The target is a DUF306 domain-containing protein from Cellvibrio, and the sequence shown may be a single domain of it.

Target sequence: MNTRFLLYITIGLMSLTGCAHKNTSTAELVNTYWKLVEIKGTAVAVSDNQREPHMVLNAEQRVAGSDGCNRLMGGYQLSGDSLQFTQMASTRMACLQGASQADLIGVTLPQTARYAIQGEQLELRDASGAIIARFKAVALP

The binder is a 114-residue nanobody with this starting sequence: QVQLVETGGGLVQPGGSLRLSCTASGFTSSDFLMTWYRQAPGKQRELVAVIFILSGKKNYTDSVRGRFTISRDNTKNMVYLQMNSLKPEDTAVYYCNVGYGDSWGQGTQVTVSS

Predicted starting complex, target first:
């Protein structure tokens, strides 16, 4: 029996465990306020007196947001890195500014097939693998 | 139609605290989130804090993280913003919003100056 040998192994294991820097800097897809920063390769403009384009996904498989003009709403299905929006609809208010950007957002988001998150950045890709949208997370506490 | 009333603003010295309250009426029970925004003179309205209604998760813009706390009354459609360690750059009119409504209240003025 070698108690000194077991102590070295224990210290080594505790040091490796204690030195594991669990940094959860990667945002979660669900329960995150995702600010839209790029749509179909074009930087998003934010209009004065309009809500910034964004989306949120809740824990009940629903999505909501704004295209800067109109409210967006629908459901989503999530499996691994596959993401599909379902039954997406929008309100139909007249846009003072950003109507073409809002229309582009409305037709683009339903094309989503996959997602990837790195840090606070979210990328959506269509079925061909092309990036169709980029979002940035609003920081969590 | 949603009606929003913000209260609790005022004049405070740097390092001070204020607690804002928002009452909301006339909306549906299935809204996703409640938010605080602020607007300083000559600037765009900016997001400050979010609370998700179902999960209770909270999101904050970087400039207020660690100083401001959003909360809600679990039995009412009321939201609060506790603001600590206030700085002159926090000077703005503060607005709340519920869900994705286009209606805004008059807001409540927060002024941080010596």
């Amino acid at each position: 029996m070698n108690t000194r040998f077991l102590l070295y192994i224990t210290i080594g294991l505790m040091s490796l465990t204690g030195c594991a820097h669990k940094n959860t800097s990667t945002a979660e897809l669900v329960n995150t306020y995702w600010k839209l920063v790029e749509i179909k390769g074009t930087a998003v403009a934010v209009s004065d007196n309009q809500r910034e384009p964004h989306m949120v996904l809740n824990a009940e498989q629903r999505v909501a947001g704004s295209d800067g003009c109109n409210r967006l709403m629908g459901g989503y299905q999530l499996s691994g890195d596959s993401l599909q929006f379902t039954q997406m609809a929008s309100t139909r208010m007249a846009c003072l500014q950003g109507a073409s950007q809002a229309d582009l957002i409305g037709v683009t988001l339903p094309q989503t097939a996959r997602y990837a998150i790195q840090g606070e950045q979210l990328e959506l890709r269509d079925a061909s693998g092309a990036i169709i949208a980029r979002f940035k997370a609003v920081a969590l506490p | 139609q949603v009606q929003l009333v913000e209260t609790g603003g005022g004049l405070v010295q740097p390092g001070g605290s204020l607690r804002l309250s928002c009452t909301a009426s006339g909306f549906t029970s299935s809204d996703f989130l409640m938010t605080w925004y602020r607007q300083a003179p000559g600037k765009q309205r900016e997001l400050v804090a979010v609370i998700f209604i179902l999960s209770g998760k909270k999101n904050y813009t970087d400039s207020v993280r660690g100083r401001f706390t959003i909360s809600r009354d679990n039995t009412k459609n009321m939201v609060y913003l506790q603001m600590n360690s206030l700085k002159p750059e926090d000077t703005a009119v503060y607005y709340c919003n519920v869900g994705y409504g286009d209606s805004w209240g008059q807001g409540t003025q927060v002024t941080v100056s010596s």

The site spans target strands carrying H54, V56, A64 and R71, along with loops around Y33, R51 and L140. Both chains are numbered sequentially, without an antibody numbering scheme. Nothing here is measured: all structures and outcomes are computed predictions. Each step applies replacements to the reference, the best design up to that point.

## Step 1: N59F+N97Y

Binder N59, in CDR2, hydrogen-bonds to the backbone of target Y33 and rests against V138. Binder N97, in CDR3, hydrogen-bonds to target R51. N59F+N97Y is evaluated for its effect on binding, and the predicted call is strongly unfavorable.

The variant has no reliable pose and is dropped. Both replacements exchange a small amide for a ring, so crowding or lost hydrogen bonds could be responsible.

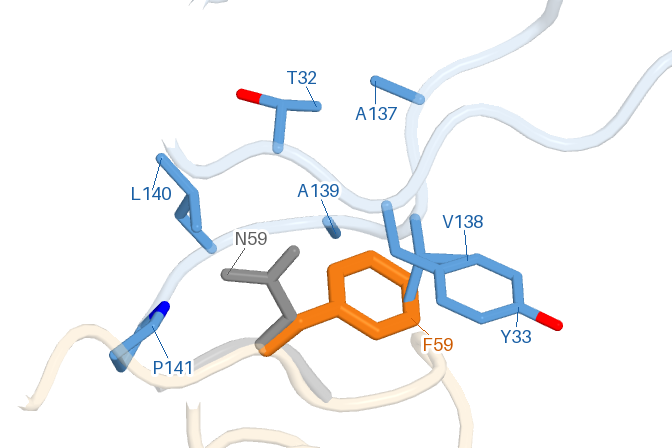
N59F is overlaid on the earlier pose near target Y33 and V138, with the old side chain gray, the new one orange and target residues blue. Only one of the repeated predictions is pictured each time, with dashes for its possible hydrogen bonds; the text follows the consensus of the predictions, so the two can differ.

## Step 2: L33I+N97Y

Binder L33, in CDR1, lies against target V56, while binder N97 bonds to target R51. The computed call for L33I+N97Y is that binding is sharply down.

No dependable pose emerges, and the starting design remains the reference. N97Y is shared with step 1, making it the likelier cause, although neither step isolates it.

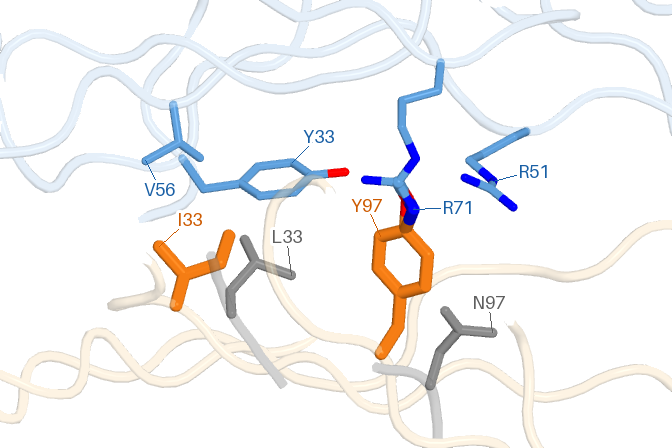
L33I+N97Y is shown with target Y33, R51, V56 and R71.

## Step 3: S55A+G101S

Binder S55, in CDR2, hydrogen-bonds to target N31, and binder G101, in CDR3, bonds through its backbone to target R51. The S55A+G101S form is predicted to grip the target more tightly, and it becomes the reference.

A55 only grazes target N31, while S101 keeps the backbone bond. These contacts do not explain the gain. Replacing glycine may stiffen CDR3, but the two effects cannot be separated.

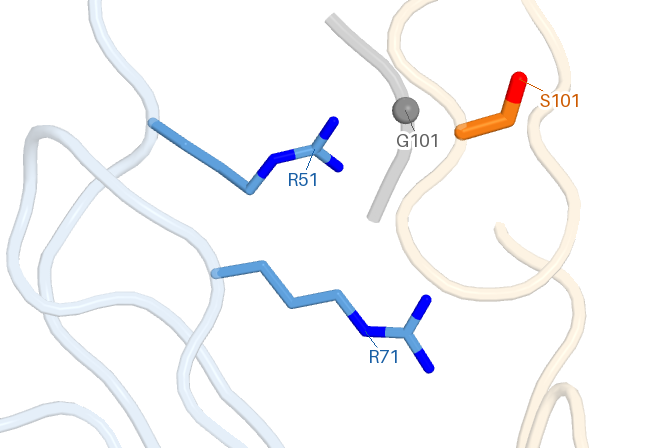
G101S is shown with target R51 and R71.

## Step 4: S101A

Binder S101 holds target R51 through its backbone. With S101A, the binder is expected to bind about as strongly, so serine stays.

A101 makes the same bond, and binder R65 gains contact with target P141. The serine hydroxyl appears dispensable, as suits a main-chain interaction.

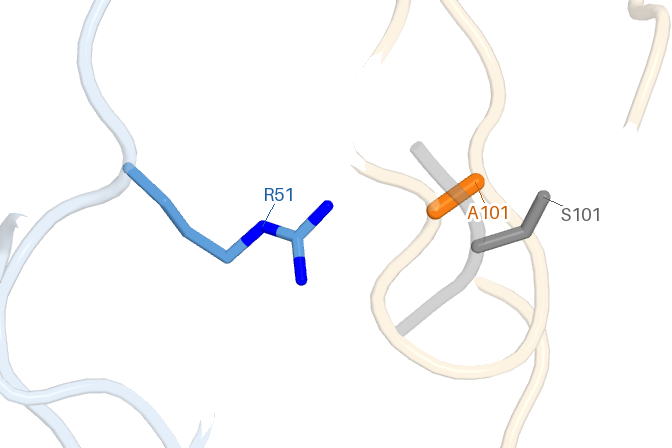
S101A is shown with target R51.

## Step 5: N97G

Binder N97 now only brushes target R51. Versus the reference, N97G is predicted to bind far worse and is discarded.

G97 has no persistent target contact. So small a contact loss hardly explains the drop. Asparagine may instead support the base of CDR3, which flexible glycine could loosen and bulky tyrosine could distort.

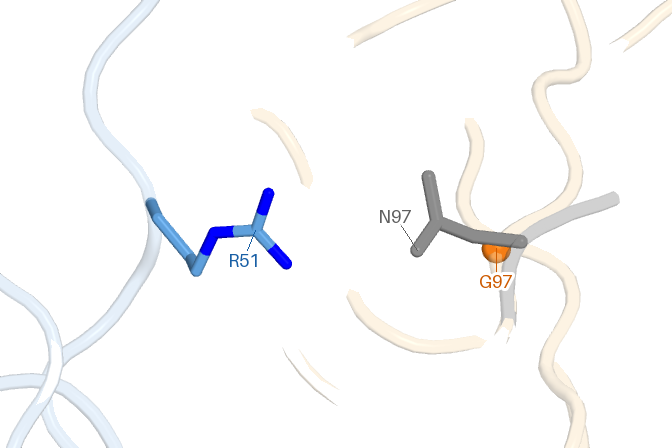
N97G is shown with target R51.

## Step 6: F52V+L54Y

In CDR2, binder F52 sits against target N31, T32 and V56, and binder L54 against target E60. The predicted call for F52V+L54Y is unfavorable, leaving the reference unchanged.

V52 scarcely reaches target N31 and V56, and Y54 finds no lasting partner. Binder Y37 and N59 gain contacts with target R51 and Y33, respectively. These apparently fail to offset the reduced packing at both replaced positions.

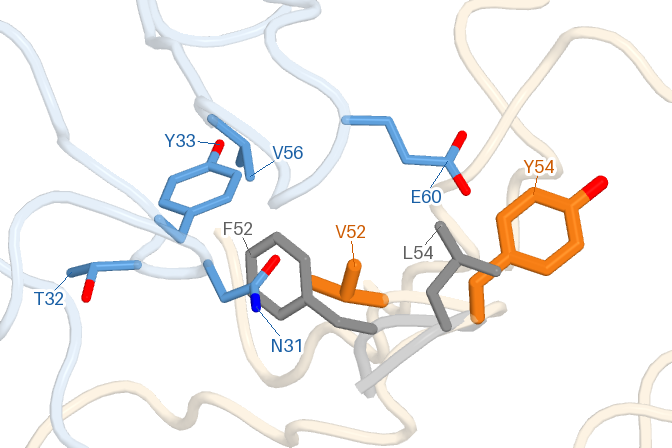
F52V+L54Y is shown with target N31, T32, V56 and E60.

## Step 7: Y100L+D102L

In CDR3, binder Y100 contacts target R51, A64, G65 and R71 and hydrogen-bonds to H54. Binder D102 lightly touches target R51 and M93. For Y100L+D102L, predicted binding is steeply down.

The variant cannot be placed with confidence and is set aside. Two leucine side chains, unable to hydrogen-bond, probably suit this polar, arginine-rich patch poorly.

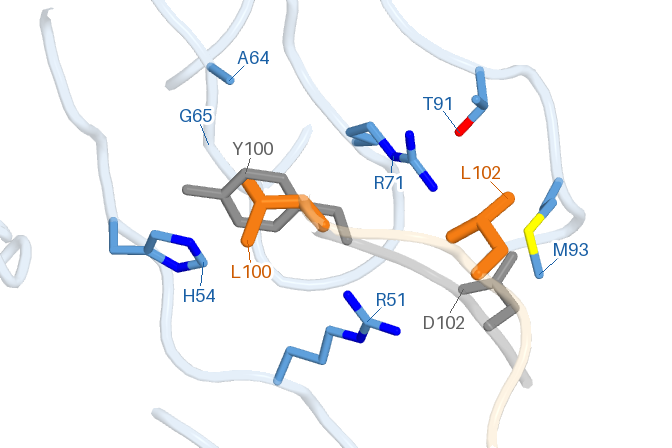
Y100L+D102L is shown with target R51, H54, R71 and M93.

## Step 8: F32M+L54K

Binder F32, in CDR1, covers target V56, N58, R62, V63 and A64, while binder L54 leans on target E60. The F32M+L54K form grips more tightly in the prediction, and both replacements are kept.

M32 retains those contacts except V63, and K54 adds a salt bridge to target E60. Binder Q39 also gains a hydrogen bond to target N49, and binder R65 meets target P141. The charge pair and methionine's flexible fit are both plausible contributors.

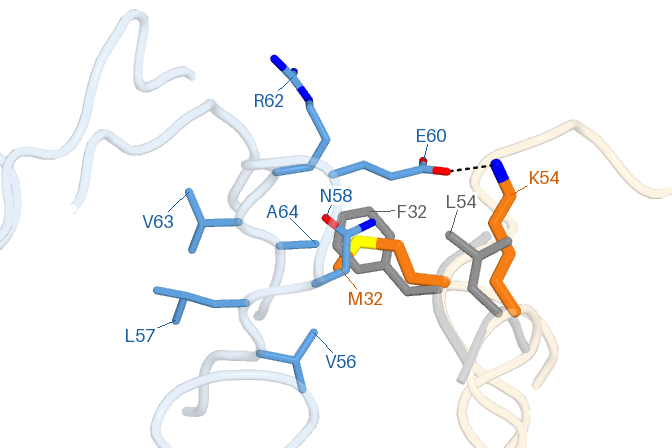
F32M+L54K is shown with target V56, N58, E60, R62 and A64.

## Step 9: F52Y+K57R

Binder F52 rests on target N31, T32 and V56. Binder K57, also in CDR2, hydrogen-bonds to target T32 and the N31 backbone and lies against N31 and L140. With F52Y+K57R, the binder is expected to bind much less strongly.

No trustworthy pose results, and neither replacement is kept. Both are conservative but add bulk, which this part of the interface may not accommodate.

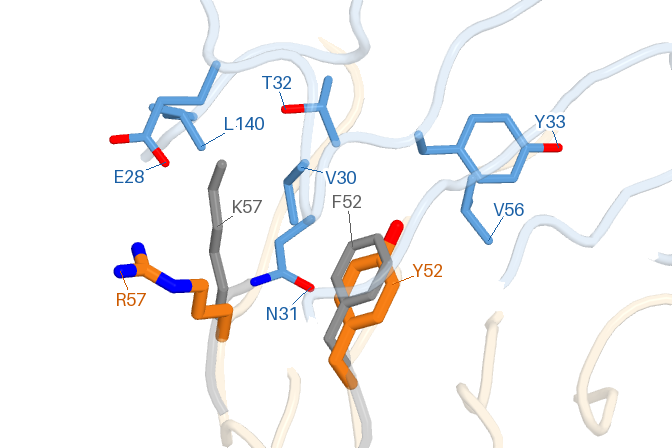
F52Y+K57R is overlaid on the earlier pose near target N31, T32, V56 and L140.

## Step 10: K54Y+K57M

Binder K54 forms a salt bridge with target E60, and binder K57 bonds to target N31 and T32. Versus the reference, K54Y+K57M is predicted to bind far worse.

The pose is uncertain, and both lysines stay. Removing two positive charges near target E28 and E60, along with the bonds they make, is a likely cause.

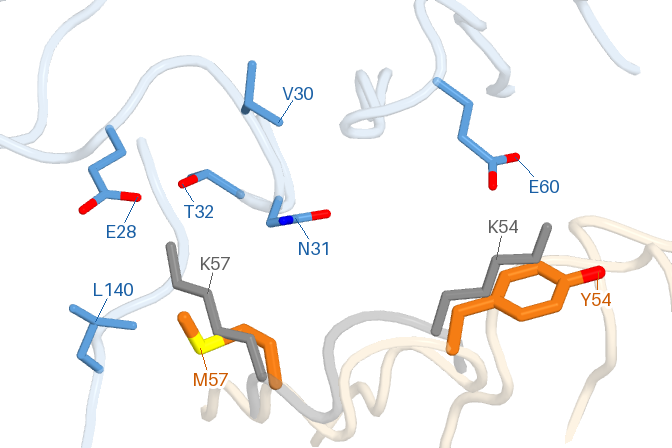
K54Y+K57M is overlaid on the earlier pose near target E28, N31, T32 and E60.

## Step 11: N97G+D102S

Binder N97 grazes target R51, and binder D102 makes slight contact with target R71, T91 and M93. The computed call for N97G+D102S is strongly unfavorable, and the reference stands.

No convincing pose is found. N97G alone is costly in step 5, so this result says little about D102S.

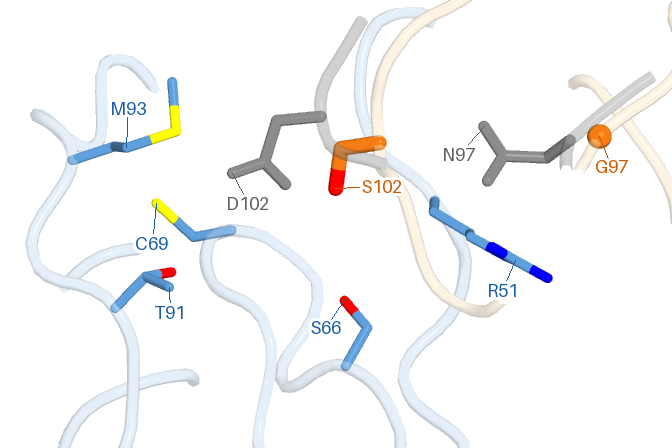
N97G+D102S is shown with target R51, T91 and M93.

## Step 12: F52N+N97D

Binder F52 packs against target N31, T32 and V56, while binder N97 just reaches target R51. Modelled binding for F52N+N97D is far down.

The variant lacks a reliable pose and is dropped. Asparagine cannot supply the ring's packing surface, and aspartate may disturb the base of CDR3. Either could account for the loss.

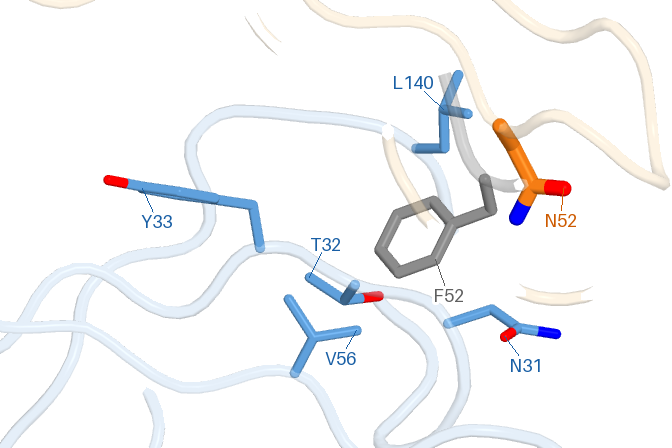
F52N is shown with target N31, T32, Y33 and V56.

## Step 13: Y100D

Binder Y100 hydrogen-bonds to target H54, bonds through its backbone to R71, and contacts A64 and G65. The Y100D form is predicted to grip more tightly and becomes the reference.

D100 keeps a hydrogen bond to target H54, adds one to the G65 backbone, and engages R51 through both a salt bridge and a backbone bond. Elsewhere, binder D31 forms a salt bridge with target R71, binder M32 reaches target L57, and binder R65 bonds to the target L140 backbone. A compact, negative hydrogen-bond acceptor seems to match this basic patch better than a ring does.

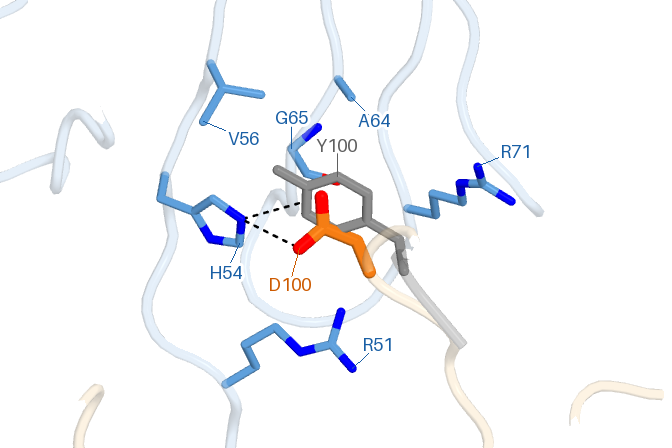
Y100D is shown with target R51, H54, G65 and R71.

## Step 14: A55Q+D100K

Binder A55 has marginal contact with target N31, while binder D100 bonds to target R51, H54 and G65. With A55Q+D100K, the binder is expected to bind much less strongly.

There is no dependable pose, and the reference holds. Lysine would put positive charge beside target R51 and R71, making repulsion plausible, although the larger Q55 may contribute.

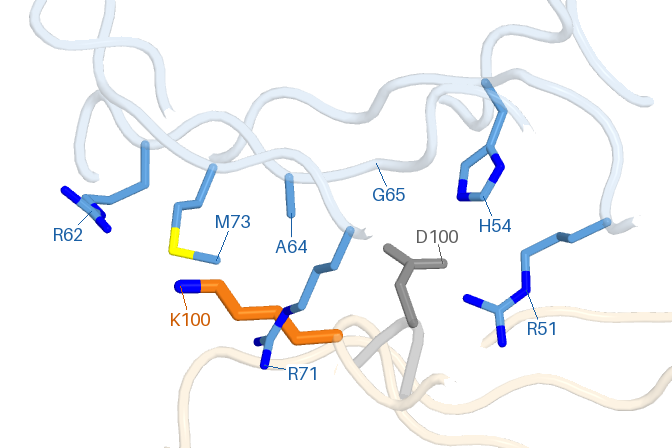
D100K is overlaid on the earlier pose near target R51, H54, G65 and R71.

## Step 15: S30D+L33K

In CDR1, binder S30 has no stable target contact, and binder L33 lies against target V56. Versus the reference, S30D+L33K is predicted to bind better, and both replacements are kept.

D30 also stays clear of the target. K33 keeps the V56 contact, reaches target Y33 and hydrogen-bonds to H54. Binder N59 shifts its bond from the backbone of target Y33 to that of A139, and packs against A139 and L140. Binder L47 and K57 lose packing on target V138 and N31, respectively. Lysine's long chain and polar tip may suit this mixed surface, but an indirect effect of D30 remains possible.

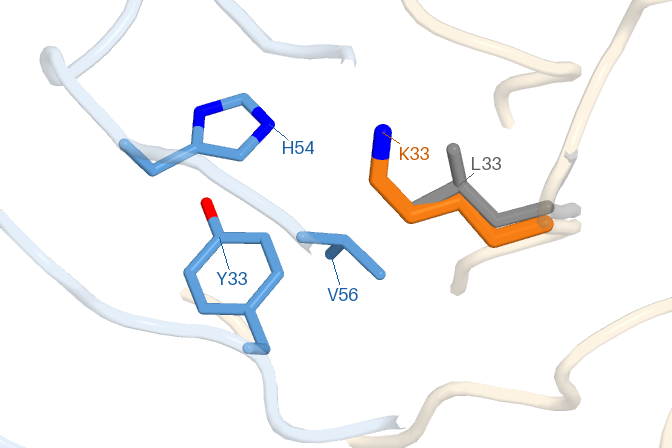
L33K is shown with target Y33, H54 and V56.

## What the predictions favor

The best design carries S30D+F32M+L33K+L54K+S55A+Y100D+G101S. It has a confidently modelled interface and is predicted to bind far better than the start.

Final sequence: QVQLVETGGGLVQPGGSLRLSCTASGFTSDDMKMTWYRQAPGKQRELVAVIFIKAGKKNYTDSVRGRFTISRDNTKNMVYLQMNSLKPEDTAVYYCNVGDSDSWGQGTQVTVSS

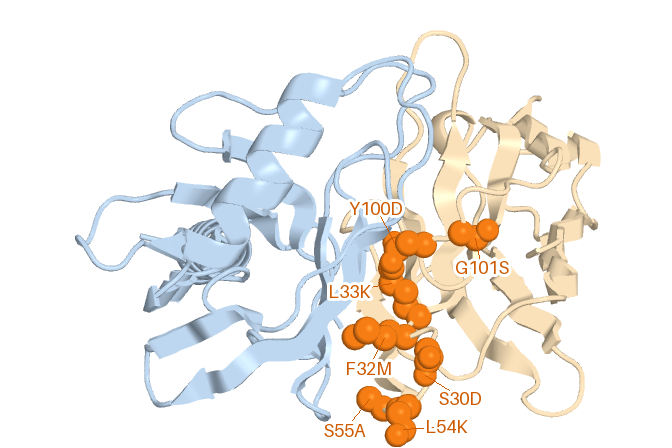
The final complex shows the target in pale blue, the binder in pale orange and side chains that differ from the start as orange spheres.

Around target V56, the predictions favor nonpolar packing from binder M32 and F52, with K33 combining packing and a bond to target H54. Near target R51, H54 and G65, they favor a short acidic side chain at binder position 100, the only isolated replacement that improves the design. Its salt bridge is absent from the final model, but its hydrogen bonds persist. Binder position 101 bonds through its backbone and accepts serine or alanine.

Near the target's acidic residues, the favored designs carry lysines. Binder K57 pairs with target E28, while the bridge from binder K54 to target E60 does not persist in the final model. Binder N59, Y60 and R65 hydrogen-bond to the target backbone along A139 to P141, and binder Y37 and L47 engage target Y33.

The predictions argue against replacing binder N97, most clearly with glycine, despite its slight contact. With less certainty, because the replacements come in pairs, they also disfavor changing binder F52 or K57, or placing tyrosine at 54, phenylalanine at 59, or leucine or lysine at 100.